Target, a DUF3305 domain-containing protein from Thiotrichales: MSTHHPETLPQALPIAAILEKRPSISRWADAYWTATGVIVGERSEPNATLLHTSNGIAQYLYPGLTARLHLDECESYYHNLKAPYPSGYIVASLAADGTPTPYHFTLSFDEANSYLQGSAQVYPVPLPPELYCWVEAYVLEHYAPELRKKRRLTDINDKGH

Starting minibinder: QFLFYRSAADYLRAMYARYGPSFSPEEKELFALFKRDFIEETDHSILNQEFNAFLRILARRRQ

This is the structural model for those sequences.
Amino acid sequence: MSTHHPETLPQALPIAAILEKRPSISRWADAYWTATGVIVGERSEPNATLLHTSNGIAQYLYPGLTARLHLDECESYYHNLKAPYPSGYIVASLAADGTPTPYHFTLSFDEANSYLQGSAQVYPVPLPPELYCWVEAYVLEHYAPELRKKRRLTDINDKGH
Amino acid sequence: QFLFYRSAADYLRAMYARYGPSFSPEEKELFALFKRDFIEETDHSILNQEFNAFLRILARRRQ
Repeated sequence: MSTHHPETLPQALPIAAILEKRPSISRWADAYWTATGVIVGERSEPNATLLHTSNGIAQYLYPGLTARLHLDECESYYHNLKAPYPSGYIVASLAADGTPTPYHFTLSFDEANSYLQGSAQVYPVPLPPELYCWVEAYVLEHYAPELRKKRRLTDINDKGH
Repeated sequence: QFLFYRSAADYLRAMYARYGPSFSPEEKELFALFKRDFIEETDHSILNQEFNAFLRILARRRQ
């Protein structure tokens, strides 16, 4: 019989990405792709499910991604949540014609930047409320600036109010 | 938004340092044109997508 509170905070959440393809005005790219958001939840649609098309703009759903939280990234999560635009980062591989295929999702800015130094494409997206609250709860449980400040008691206490 | 690069100019400088030594004279001219197109870009994801498209164009020309 399981306990009455099985780890109230999951370590991973299923997500799907929403990407849009637009006609390119660039002399370099054939099409312009953006990511408009993510949704939390398990989805059964196949990858690259067309959701809508209008005026040459096509919107696609990419399920099968996972948001994961890691203890060693909590400082990055904390700073992400405090930024003017708290963001998640969709990492995609690019086909020969430039078509992206999302394959990874991270809440860590530093991790996202490491993919940019390779051949991957990275799309920032706003955090939906469910994801924001989840990350916030995780950071509060596992990373607390107050606890770090208490470990450096004398330094923090003497910073001169 | 990305702390590693503060501007399109910084991005383009880093990309030229990484890829530029392998560019032919023609490819350097193409990169100069790319730079003109994107030196004022403020969206790092757009800039990165466009630079990867530039590299794919170079790869096709080399074949």

All structures and binding outcomes below were predicted by computation, not measured.

## Mutant 1

In Gln1Met/Ala53Phe, the binder's loop residue Gln1 had only grazed the target, while Ala53 in helix 3 had rested against target Trp28 and Ala29. The pair was predicted to make binding worse, and the starting design remained the incumbent. Phe53 additionally reached target Asp97 and Gly98, but binder Phe2, Phe4 and His44 lost contacts, suggesting that the larger ring shifted the binder.

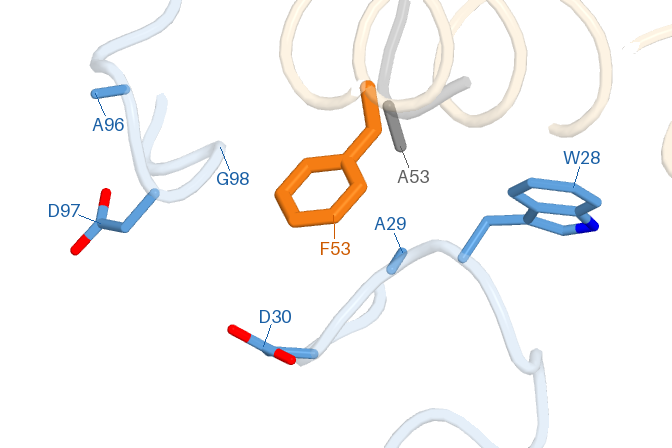
Ala53Phe near target Trp28, Ala29, Asp97 and Gly98, with the old side chain gray, the new one orange and target residues blue. Each close-up shows one of several predicted models, with close polar atoms joined by dashes; the text follows the consensus of the predictions, so the two can differ.

## Mutant 2

Leu33Phe/Gln49Arg replaced a helix 2 leucine lying against target Arg27 and Trp28, and a helix 3 glutamine hydrogen-bonded to the target Trp33 backbone. The binder bearing both was predicted to fall far short of the incumbent. No reliable bound arrangement emerged, so contacts could not explain why.

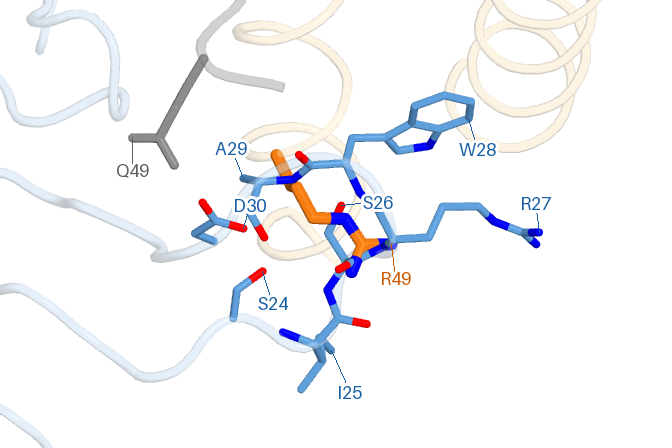
Gln49Arg, overlaid on the earlier pose, near target Ser26, Arg27 and Trp28.

## Mutant 3

Asn48His/Asn52Tyr altered helix 3, where Asn48 had touched target Leu116 and hydrogen-bonded to Ala120 and Gln121, and Asn52 had touched target Leu94. With these swapped in, the design became a stronger predicted binder and the new incumbent. His48 kept the bond to the target Ala120 backbone and lay against Leu116 and Gln121, while Tyr52 met target Ser119. Either ring may have covered this patch better than a small amide.

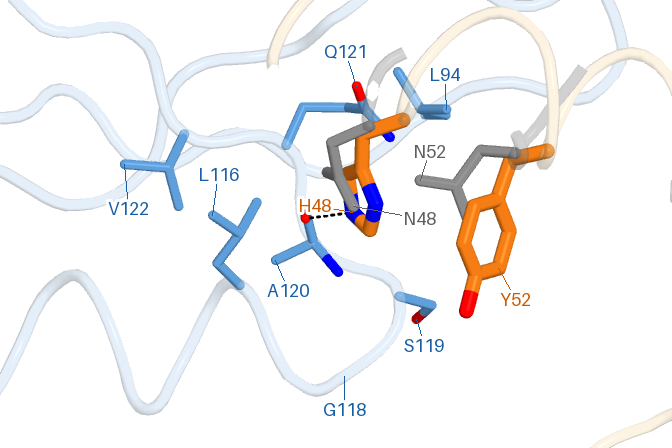
Asn48His/Asn52Tyr among target Leu94, Leu116, Ser119, Ala120 and Gln121.

## Mutant 4

Asp37Gln/His48Met replaced that histidine and a helix 2 aspartate that had formed a salt bridge with target Arg27 and a hydrogen bond with Trp28. The changes left the modelled hold far looser. The complex was too uncertain to interpret, although a neutral glutamine cannot form a salt bridge.

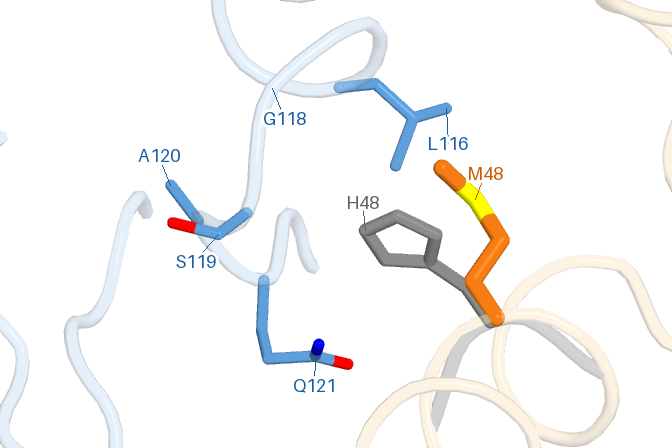
His48Met, overlaid on the earlier pose, near target Leu116, Ala120 and Gln121.

## Mutant 5

Asp37Glu/Ile46Thr lengthened the acid paired with target Arg27 and replaced a helix 3 isoleucine resting on target Tyr32. Together they severely compromised the predicted affinity. Glu37 kept the salt bridge and hydrogen bond, and Thr46 added a hydrogen bond to target Tyr32, so the contacts did not explain the drop. Reduced hydrophobic burial at binder position 46 was one possibility.

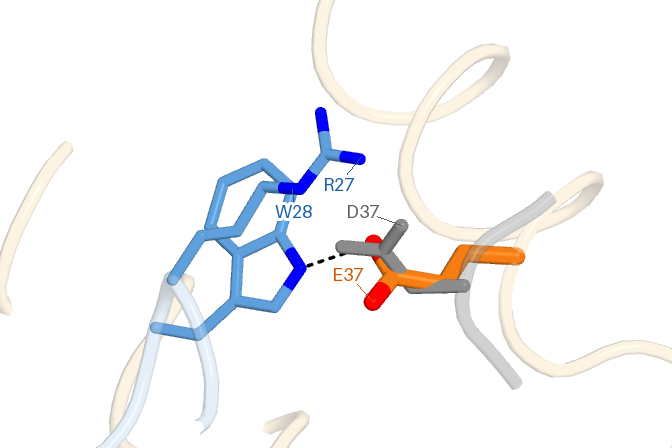
Asp37Glu beside target Arg27 and Trp28.

## Mutant 6

Arg18Thr/Leu33Trp changed a helix 1 arginine hydrogen-bonded to the target Gln117 backbone, and the leucine against target Arg27 and Trp28. The prediction was for worse binding. Thr18 made no lasting contact, and Trp33 touched target Trp28 but not Arg27. Threonine was probably too short to reach, though either loss could have mattered.

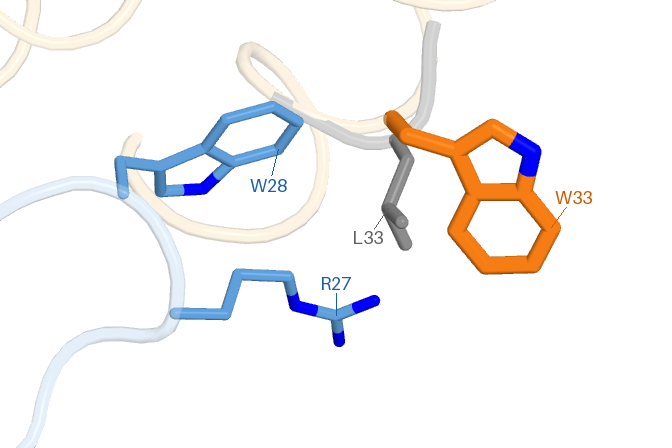
Leu33Trp beside target Arg27 and Trp28.

## Mutant 7

Glu50Asp/Tyr52Ile shortened a helix 3 acid hydrogen-bonded to target Ser26 and removed the ring on target Ser119. This mutant underperformed the incumbent in the prediction. Asp50 kept its bond, but Ile52 merely brushed target Leu94, and binder Gln49 no longer packed against target Trp33. The lost packing apparently outweighed new hydrogen bonds from binder Gln49 and Arg56 to the target backbone.

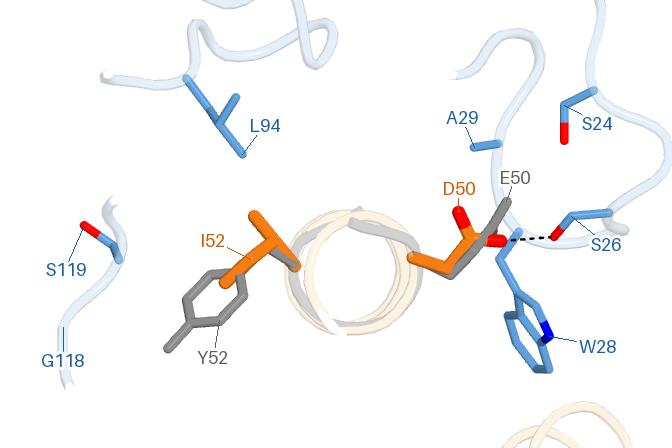
Glu50Asp/Tyr52Ile near target Ser26, Leu94 and Ser119.

## Mutant 8

Thr42Pro/Glu50His replaced a loop threonine with no persistent target contact, and the glutamate bonded to target Ser26. The design ended up a stronger predicted binder and became the incumbent. His50 hydrogen-bonded to target Ser24 and lay against target Tyr32, which binder Gln49 also regained. Pro42 stayed off the target. The polar ring may have suited this mixed serine and aromatic patch, or proline may have stiffened the loop.

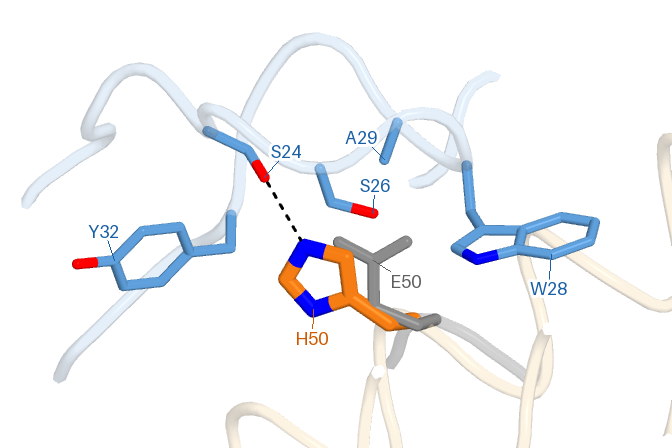
Glu50His near target Ser24, Ser26 and Tyr32.

## Mutant 9

His44Trp/Ala53Gly changed two helix 3 residues, a histidine against target Leu116 and an alanine now only skimming target Trp28 and Ala29. The pair left the computed hold much looser. No dependable pose was available to show why, although glycine generally destabilizes helices.

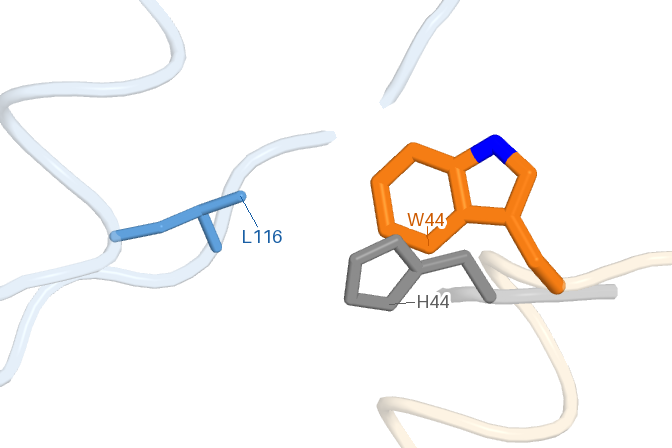
His44Trp beside target Leu116.

## Mutant 10

Ser45Tyr/Phe54Leu enlarged a helix 3 serine lightly touching target Trp33 and Gln121 to Tyr123, and removed a ring resting on target Trp28. Introduced into the binder, they greatly reduced the expected affinity. The binder could not be placed reliably, leaving crowding and lost aromatic packing as conjectures.

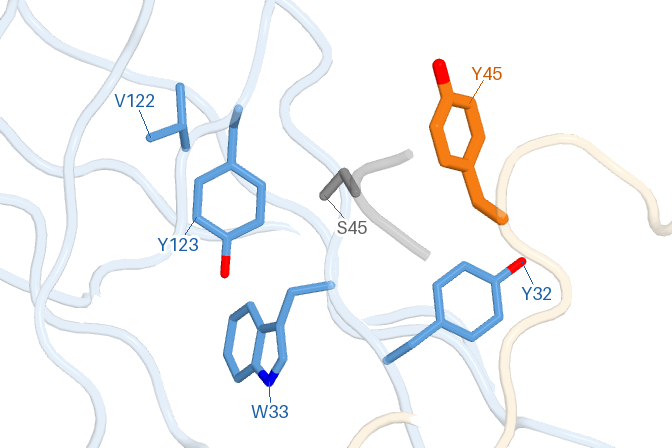
Ser45Tyr, overlaid on the earlier pose, near target Tyr32, Trp33, Val122 and Tyr123.

## Mutant 11

Leu3Phe/Ile57Phe replaced a loop leucine against target Tyr89 and Phe109, and a helix 3 isoleucine against target Trp28. Predicted binding was about the same, and the incumbent was kept. Phe3 retained only target Phe109, while Phe57 still met target Trp28. Binder Ser45 gained a hydrogen bond and Gln49 lost some packing, so gains and losses may have cancelled.

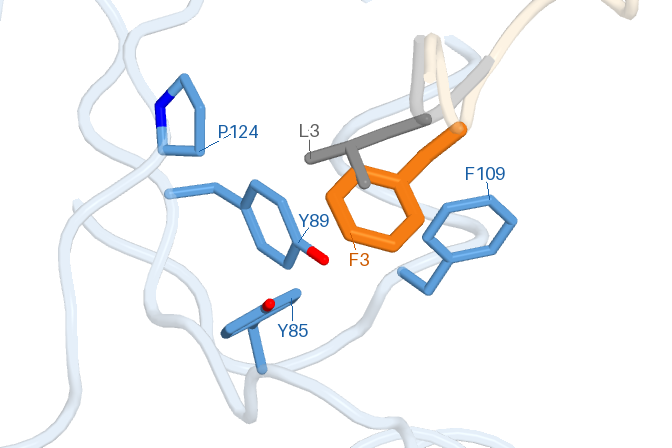
Leu3Phe near target Tyr85, Tyr89, Phe109 and Pro124.

## Mutant 12

Gln49Glu/Tyr52Glu put acids in place of the glutamine against target Tyr32 and Trp33 and the tyrosine on target Ser119. The binder bearing them was predicted to trail the incumbent by a wide margin. Its placement was uncertain, but charged glutamate can neither donate a hydrogen bond as glutamine does nor pack like a ring.

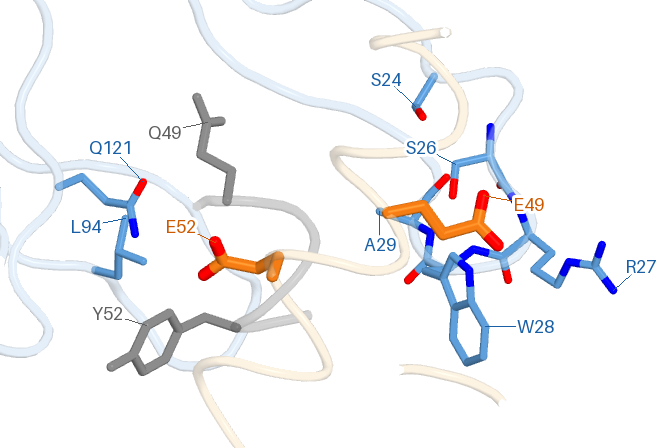
Gln49Glu/Tyr52Glu, overlaid on the earlier pose, near target Ser26, Trp28, Leu94 and Gln121.

## Mutant 13

Leu33Phe/Tyr52Phe enlarged the leucine against target Arg27 and Trp28 and removed the hydroxyl from the ring on target Ser119. With both swapped in, the design was a far weaker predicted binder. No trustworthy pose emerged, as in the earlier mutant containing Leu33Phe, which cast suspicion on that change without isolating it.

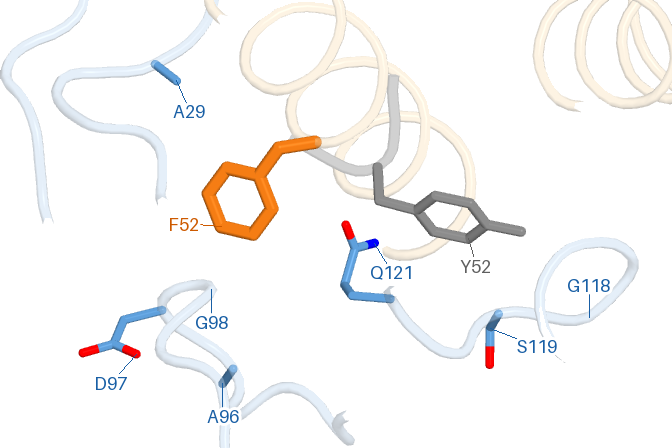
Tyr52Phe, overlaid on the earlier pose, near target Gly118, Ser119 and Gln121.

## Mutant 14

His44Glu alone replaced the histidine lying against target Leu116. It left the modelled hold tighter and was carried forward. Glu44 itself scarcely reached Leu116, and binder Leu3 lost target Phe109. However, binder Tyr5 now packed against target Leu116 and hydrogen-bonded to Gln117, and binder Arg18 bonded to target Ser119. The benefit therefore seemed indirect, perhaps from making room for Tyr5.

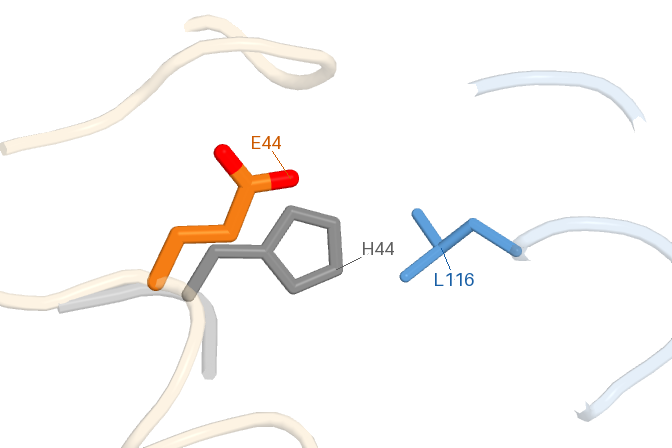
His44Glu beside target Leu116.

## Mutant 15

Leu3Thr/Phe4Tyr altered the N-terminal loop, where Leu3 had touched target Pro124 and Phe4 had nestled among target Tyr89, Phe109, Ala112, Asn113, Leu116 and Val122. The pair sharply compromised the predicted affinity. Thr3 made only glancing contact, Tyr4 kept just target Phe109 and Asn113, and the recent gains by binder Tyr5 and Arg18 vanished. Hydroxyl groups probably suited this largely hydrophobic patch poorly.

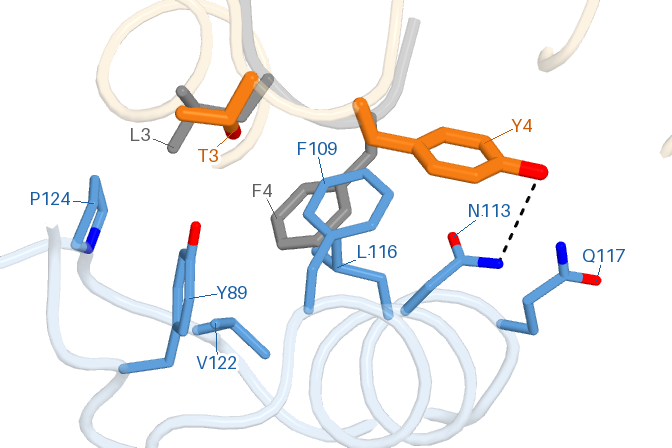
Leu3Thr/Phe4Tyr among target Tyr89, Phe109, Asn113, Leu116 and Pro124.

## Mutant 16

Leu33Asp/His48Trp replaced the leucine on target Arg27 and Trp28 and the histidine bonded to the target Ala120 backbone. The changes were predicted to make binding far worse. Asp33 kept both neighbours but formed no salt bridge. Trp48 lay against target Gln121 and Tyr123, giving up Leu116 and Ala120, and binder Tyr5 and Tyr19 lost hydrogen bonds. An unpaired charge or an oversized ring could have been responsible.

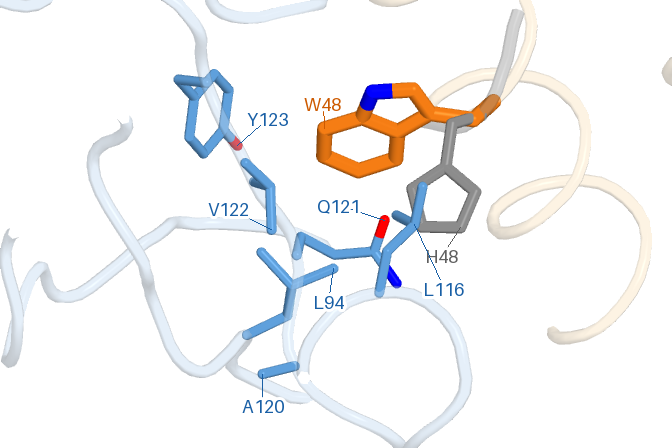
His48Trp near target Leu116, Ala120, Gln121 and Tyr123.

## Final design

The best design carried Thr42Pro/His44Glu/Asn48His/Glu50His/Asn52Tyr. Its interface was modelled with confidence, and it was predicted to bind far better than the start.

Final sequence: QFLFYRSAADYLRAMYARYGPSFSPEEKELFALFKRDFIEEPDESILHQHFYAFLRILARRRQ

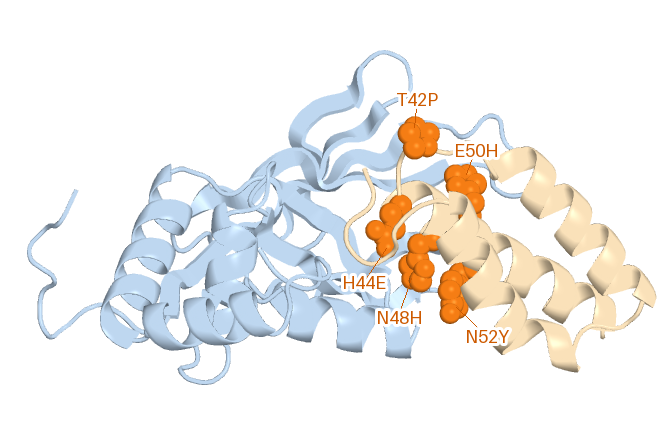
The final complex, with the target pale blue, the binder pale orange and side chains differing from the start as orange spheres.

The predictions favored a binder that surrounded target Trp28 with hydrophobic side chains at positions 33, 34, 38, 54 and 57, paired Asp37 with target Arg27, and seated Phe4 in the patch around target Phe109 and Leu116. In helix 3, they favored nonpolar Ile46, the Gln49 amide and the His50 ring against target Tyr32, and hydrogen-bonding rings, His48 and Tyr52, along target Ser119 to Gln121. Binder Tyr5, Arg18 and Tyr19 supplied further hydrogen bonds at target Gln117 and Ser119. Glutamate over histidine at binder position 44 was the only preference isolated by a single change.

Since all other changes came in pairs, what to avoid was less certain. The predictions disfavored mutants that replaced binder Leu33, Asp37, His48, Gln49 or Tyr52, made positions 3, 4 or 46 more polar, or exchanged Ala53 for a bulky ring or glycine.